The target is a GIY-YIG nuclease family protein from Xanthomonadales, possibly a single domain of it. Its site combines strands with neighbouring helices and presents both hydrophobic and charged side chains. The binder is a nanobody, and both chains are numbered sequentially, without an antibody numbering scheme.

Target sequence: PWFLYLIECRNGAWYAGISPDVEARYQAHLAGKGARYTRANPPLRLLGSRPFPDRASASRAEWQIKRLPRERKLAFLLDGIAAAAAG

Starting nanobody: QVQLQESGGGLVQAGGSLRLSCAASGRTESFDITAWFRQTPGKEREFVAAIIMEDGRTLYADSVKGRLTISRGNAKNTVSLQMNVLKPDDTAVYYCAAFTIRRGRLFGYWGQGTQVTVSS

Folding the sequences together gives this model.
């Protein structure tokens, strides 16, 4: 599976990306090896990730989330998380 | 296992106020994000508000800005939603949701919902 993830940067901006291994990708961002943007604006925290069945669907979601205003980005991420033990 | 319990729903006249609360049981670890969503029958679930538990930062849907306020409650893993100047369009089942981040993955817990009905 591929994941769409959301990082809050120290400048207050939110950076979205995709990866099959979010933890490894986040560590790369922290080490300055992730992206040009996050080298210039270091990560503050990982806000989470949302799973997708394949890279193509994750890429489409990445395009969608990048077009959203901040408050809708978080909602997009959270609403995709399945309920544990939902009745 | 984590259980979320909403309370404070009910019937209120347009222009009125309600305060919803959400409390967690069965887990002592702090949630990373808590949120409120709402749903009207036949429609998709709609985001209302979220709070990042670590620093208290809040986010709101445009439809509720200035009228609804999410805040951390007094008890651990408690969140509330102060609802003011309510409109008939705010009528919905309101769900509390809580999320933890483990190894980069989100895990979500959802309450059973509480009905809010706003009469004109």
């Amino acid at each position: 599976p591929w994941f769409l993830y959301l990082i809050e940067c120290r400048n207050g901006a939110w950076y979205a990306g995709i990866s099959p291994d979010v933890e490894a990708r986040y560590q790369a961002h922290l080490a300055g090896k992730g992206a040009r943007y996050t080298r210039a604006n270091p990560p503050l925290r990982l806000l989470g990730s949302r799973p997708f069945p394949d890279r193509a669907s994750a890429s489409r979601a990445e395009w969608q989330i990048k077009r959203l205003p901040r408050e809708r980005k978080l909602a997009f991420l959270l609403d995709g998380i399945a309920a544990a033990a939902a009745g | 296992q984590v259980q979320l319990q909403e309370s404070g729903g009910g019937l209120v006249q347009a222009g009125g106020s309600l305060r919803l609360s959400c409390a967690a049981s069965g887990r002592t670890e702090s949630f990373d994000i808590t949120a409120w969503f709402r749903q009207t029958p036949g429609k998709e679930r709609e985001f209302v508000a979220a709070i990042i538990m670590e620093d208290g930062r809040t986010l709101y849907a445009d439809s509720v800005k200035g009228r609804l306020t999410i805040s951390r409650g007094n008890a651990k893993n408690t969140v509330s939603l102060q609802m003011n100047v309510l409109k008939p369009d705010d009528t919905a089942v309101y769900y509390c949701a809580a999320f933890t981040i483990r190894r980069g993955r989100l895990f979500g817990y959802w309450g059973q919902g509480t009905q809010v009905t706003v009469s004109s």

All structures and binding outcomes here are computed, not measured. Each mutant is built on, and compared with, the best design so far, called the template.

## Mutant 1

Is R57L/Y109H favourable for binding?

Prediction: Yes, favourable.

In CDR2, Arg57 forms a salt bridge with target Glu8 but lies near the target's positive Arg45 and Arg70. Leucine packs against target Trp14 instead, while His109 in CDR3 gives up tyrosine's contact with target Ala84. Relieved repulsion may contribute, though neither substitution is tested alone. This mutant becomes the template.

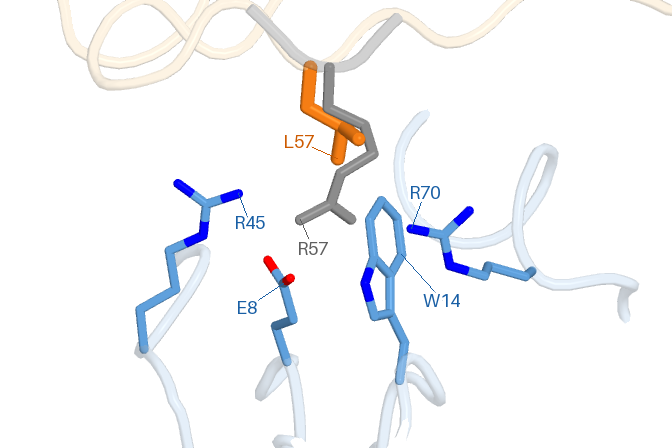
R57L beside target Glu8, Trp14, Arg45 and Arg70, with the old side chain gray, the new orange and the target blue. Each close-up shows one of several predicted models, with close polar atoms joined by dashes; the text counts only contacts that most of the models share.

## Mutant 2

What does L57V/L59Y/G104I/G108A do to binding?

Prediction: It greatly reduces binding.

Val57 loses target Trp14, and Tyr59 trades packing on target Glu71 for a hydrogen bond to Glu8. In CDR3, Ile104 reaches target Val22 and Leu46 but loses backbone-to-backbone bonding with Ser49. Ala108, like glycine, only grazes target Ile81. The template stays.

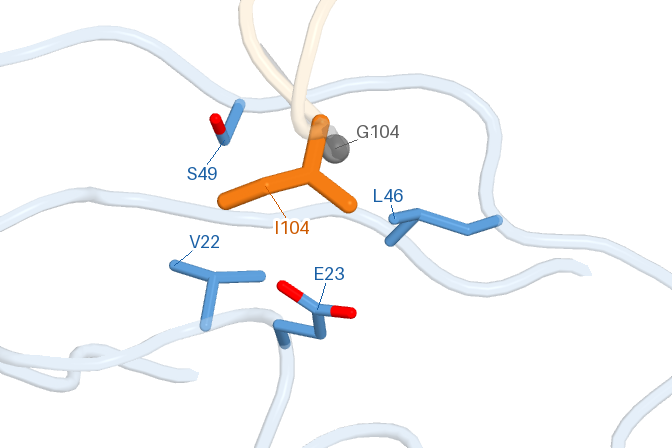
G104I with target Val22, Glu23, Leu46 and Ser49.

## Mutant 3

Does G104L/L106I make a better or a worse binder?

Prediction: A much worse binder.

Leu104 adds packing on target Val22, Glu23 and Leu46, and Ile106 keeps leucine's partners, so the contacts leave the drop unexplained. Perhaps CDR3 needs glycine's flexibility, or dislikes isoleucine's branching near the backbone.

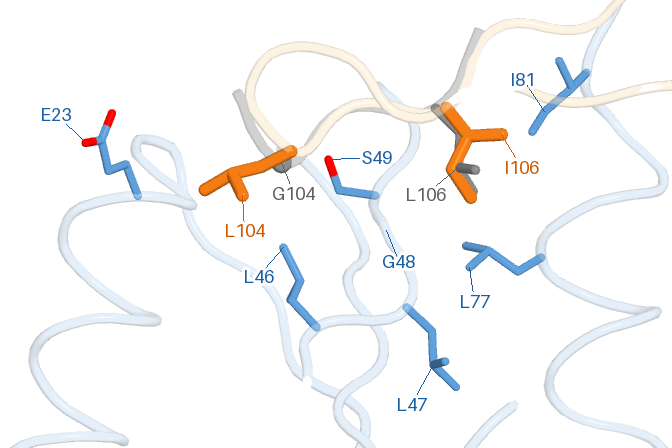
G104L/L106I with target Glu23, Leu46, Ser49, Leu77 and Ile81.

## Mutant 4

How does I52Y/R105T/L106W/F107V affect binding?

Prediction: It impairs binding severely.

Tyr52 in CDR2 hydrogen-bonds to the backbone of target Leu47, but Thr105 loses target Pro51. Trp106 gives up target Leu77, Leu78 and the backbone bond to Ser49, suggesting that its ring is too bulky between strand and helix. Position 107 makes no lasting contact either way.

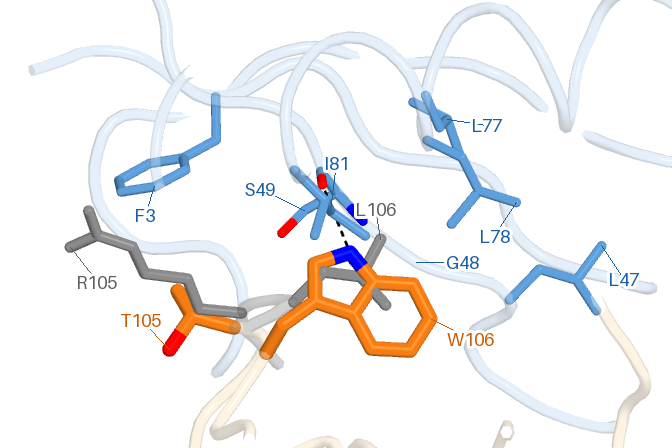
R105T/L106W with target Phe3, Ser49, Leu77, Leu78 and Ile81.

## Mutant 5

Would T34M/L106M/F107T/G108D raise or lower binding?

Prediction: Raise it, most likely.

Flexible Met106 loses target Leu77 but retains Gly48, Leu78, Ile81 and a hydrogen bond to Ser49. Asp108 now rests against target Ile81, and framework Phe47 gains a backbone hydrogen bond to target Asp79. Positions 34 and 107 stay off the interface, so any effect is probably indirect. All four substitutions enter the template.

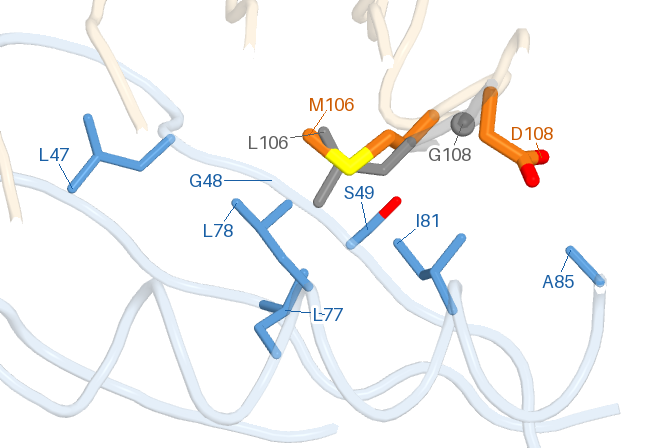
L106M/G108D with target Gly48, Ser49, Leu77, Leu78 and Ile81.

## Mutant 6

Is I33L/D108F a favourable change?

Prediction: No, unfavourable.

Ile33 in CDR1 packs against target Leu74, which leucine only brushes. Phe108 extends to target Ala85, but framework Phe37 loses target Asp79. Extra hydrophobic contact at the edge apparently cannot offset a looser fit elsewhere.

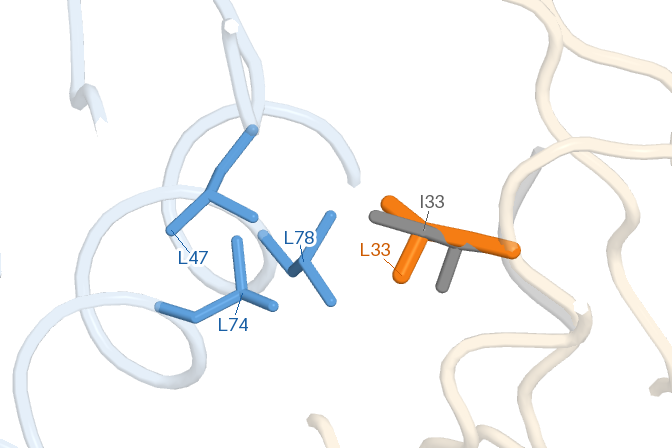
I33L with target Leu47, Leu74 and Leu78.

## Mutant 7

What follows for binding from D55L/L57Q/I101M/G104V?

Prediction: Sharply reduced binding.

Leu55 cannot keep aspartate's salt bridge with target Arg45, and polar Gln57 hardly meets target Trp14. In CDR3, Met101 loses target Leu47, although Val104 gains Val22 and Glu23. With both charge pairing and packing weakened, no single substitution can be blamed.

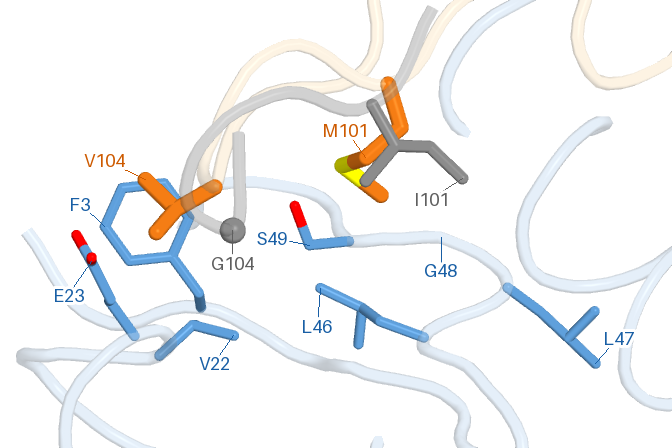
I101M/G104V with target Val22, Glu23, Leu46, Leu47 and Ser49.

## Mutant 8

Is the binder better or worse with E29I/I52R/T100L/R102V?

Prediction: Far worse.

Only position 52 touches the target consistently. Arginine there pairs with target Glu8 but abandons Leu74 and brings positive charge beside Arg45, whose salt bridge with binder Asp55 disappears. Repulsion is a plausible cause.

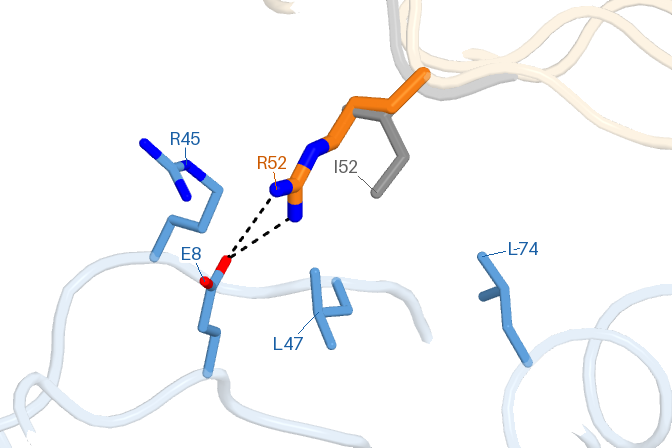
I52R with target Glu8, Arg45, Leu47 and Leu74.

## Mutant 9

What is the effect of I33F/R103Q?

Prediction: It strongly impairs binding.

Phe33 only skims target Leu74, and the binder's Phe37, Ile52 and Phe99 each lose packing. Gln103, like arginine, scarcely reaches target Glu23. The ring at 33 may be unsettling its neighbours.

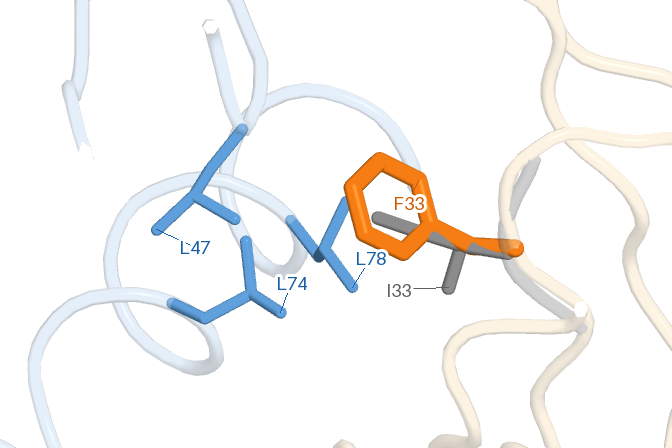
I33F with target Leu47, Leu74 and Leu78.

## Mutant 10

Should E29I/G56N raise or lower binding?

Prediction: Neither; binding likely stays about the same.

Position 29 in CDR1 and position 56 in CDR2 have no lasting target contact before or after, which fits the neutral result. The template is retained.

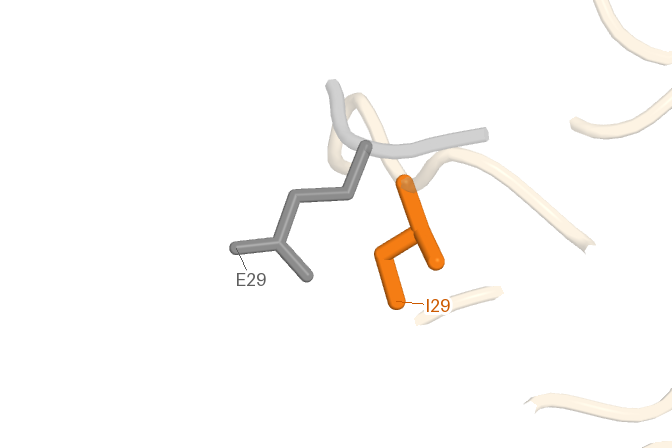
E29I, with no target residue near enough to draw.

## Mutant 11

Does I101Y/D108Y favour binding?

Prediction: No, it is highly unfavourable.

Ile101 lies along target Leu46, Leu47 and Gly48, whereas tyrosine keeps only Leu46. Tyr108 adds target Ala85, but binder Met106 loses target Leu78 and its hydrogen bond to Ser49. The rings may push CDR3 out of position.

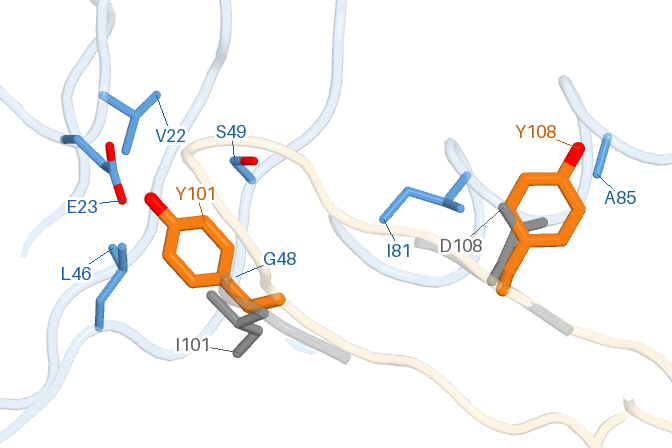
I101Y/D108Y with target Leu46, Gly48, Ser49, Ile81 and Ala85.

## Mutant 12

What happens to binding with D55E/L59D/F99V/D108E?

Prediction: It is reduced.

Glu55 keeps the bridge to target Arg45 but approaches negative Glu8. Asp59 bonds to the backbone of target Ala75 while losing Trp14 and Glu71. In CDR3, small Val99 loses phenylalanine's packing on target Leu78 and Ile81, though Glu108 still meets Ile81. Lost hydrophobic cover is a likely cost.

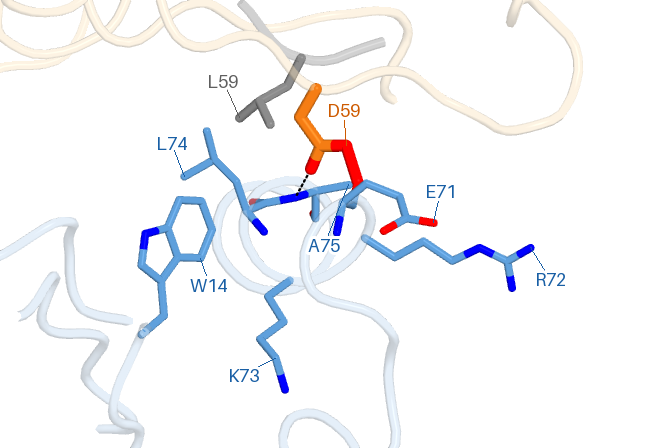
L59D with target Trp14, Glu71, Leu74 and Ala75.

## Mutant 13

Does L57I/R102E yield a better or a worse binder?

Prediction: A better binder.

Ile57 leaves target Trp14, and binder Ile52 shifts onto it from target Arg45. Position 102 reverses charge without any lasting contact. Repacking or longer-range electrostatics might help, but the contacts do not settle it. This mutant becomes the template.

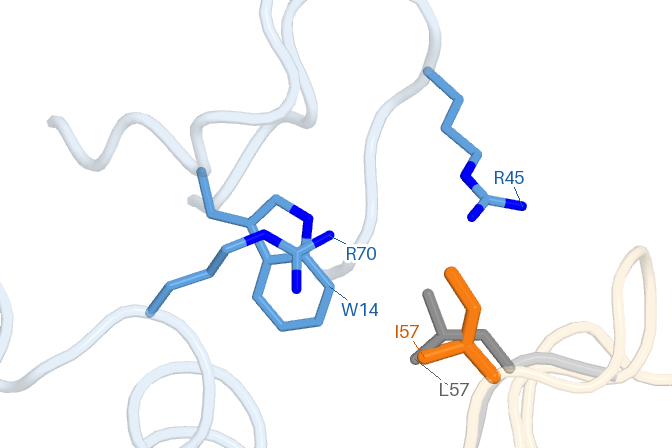
L57I with target Trp14, Arg45 and Arg70.

## Mutant 14

And how does binding respond to E54I/L59I/F99M/I101V?

Prediction: It is impaired.

Ile54 in CDR2 forfeits a salt bridge with target Arg45, and Ile59 exchanges target Glu71 for Ala75. Met99 loses target Ile81, and the shorter Val101 loses target Leu47. Even conservative hydrophobic substitutions can shed contacts.

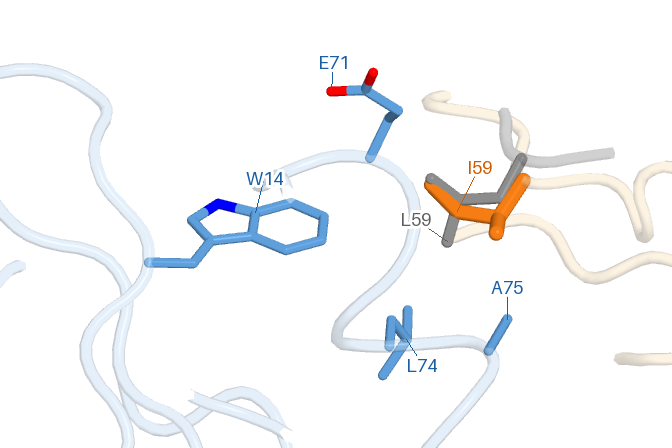
L59I with target Trp14, Glu71, Leu74 and Ala75.

## Mutant 15

Which way would E54V/L59Y/R105K/D108S move binding?

Prediction: Steeply down, most likely.

Val54 also removes the bridge to target Arg45. Tyr59 loses target Glu71 and Ser108 slips from target Ile81, while Lys105 preserves arginine's packing on target Phe3. These losses may add up.

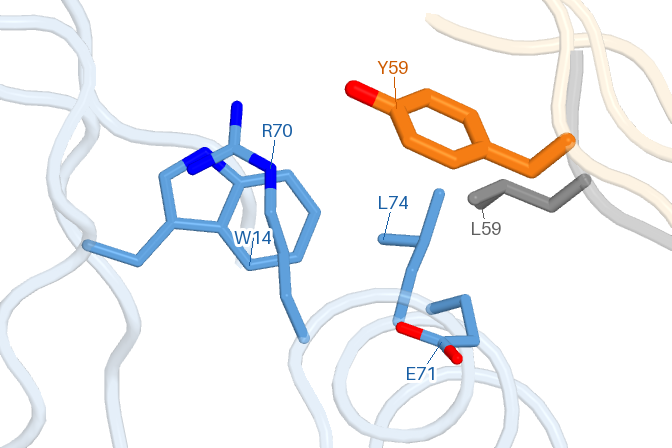
L59Y with target Trp14, Arg70, Glu71 and Leu74.

## Mutant 16

Is L59V/I101F favourable?

Prediction: No, unfavourable.

Val59 falls short of target Glu71, and Phe101 trades target Leu47 for Ser49. Binder Met106 loses target Leu78 and its Ser49 hydrogen bond, as it does alongside Tyr101, suggesting that a ring at 101 disturbs the loop.

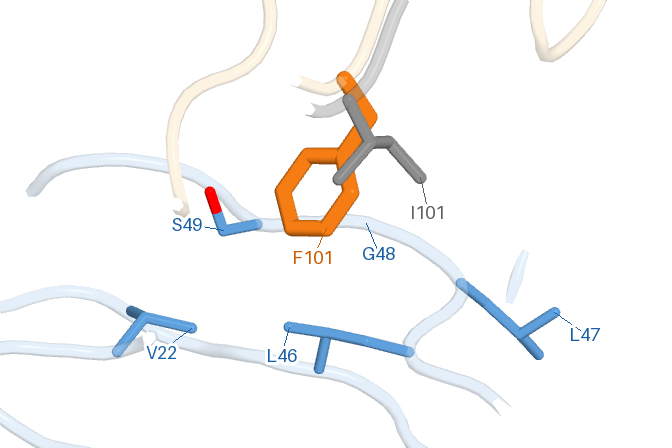
I101F with target Leu46, Leu47, Gly48 and Ser49.

## Mutant 17

What is the consequence of L59T/G104Y?

Prediction: Reduced binding.

Thr59 hydrogen-bonds to the backbone of target Glu71 but loses Trp14. Tyr104 packs widely, on target Val22, Glu23, Tyr26 and Leu46, and bonds to Gln27. Yet binder Met106 loses its hydrogen bond to target Ser49, which may matter more than the added surface.

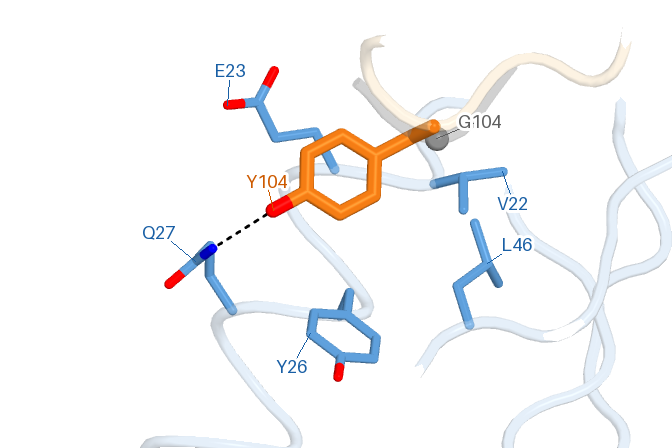
G104Y with target Val22, Glu23, Tyr26, Gln27 and Leu46.

## Mutant 18

Is I52F/G104Q a better or a worse binder?

Prediction: A much worse binder.

Phe52 adds target Arg45 and Leu47, and Gln104 adds target Val22. However, the binder's Phe99, Arg105 and Met106 lose their respective contacts with target Ile81, Phe3 and Ser49. The added bulk seems to unseat CDR3.

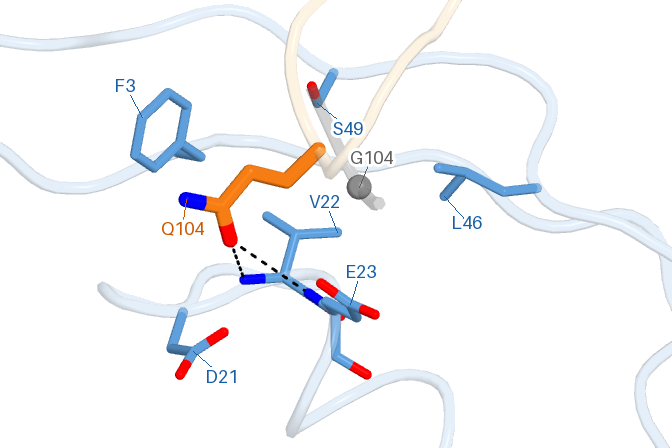
G104Q with target Phe3, Val22, Glu23, Leu46 and Ser49.

## What the target wants

The best design is mutant 13, carrying T34M/L57I/R102E/L106M/F107T/G108D/Y109H. It is predicted to bind far better than the start, with a confidently modelled interface.

Final nanobody: QVQLQESGGGLVQAGGSLRLSCAASGRTESFDIMAWFRQTPGKEREFVAAIIMEDGITLYADSVKGRLTISRGNAKNTVSLQMNVLKPDDTAVYYCAAFTIERGRMTDHWGQGTQVTVSS

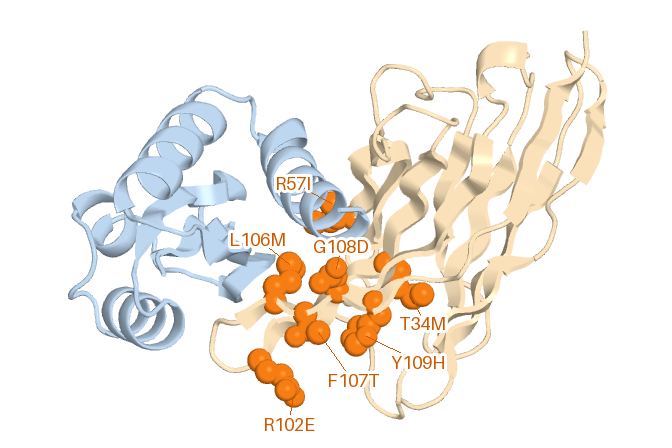
The final complex, target pale blue and binder pale orange, with side chains that differ from the start as orange spheres.

Because every mutant combines substitutions, preferences at single positions are inferences. The predictions favor closely fitting hydrophobic side chains: binder Ile33, Ile52 and Leu59 around target Leu74 and Trp14, Ile101 along the target's Leu46 to Gly48 strand, and Phe99 and Met106 against target Leu78 and Ile81. Framework Phe37, Phe47 and Trp110 cover the adjoining helical surface.

They also favor acidic Glu54 and Asp55 facing target Arg45, an aliphatic residue such as isoleucine at 57, and Asp108 against target Ile81. Glycine is preferred at 104, where it and Met106 hydrogen-bond to target Ser49.

The changes to avoid, by these predictions, are positive charge near target Arg45, any side chain tried at 104, and aromatic rings at binder positions 33, 52, 59, 101, 106 and 108. Added contacts repeatedly fail to pay off when existing packing, salt bridges or backbone bonds are lost.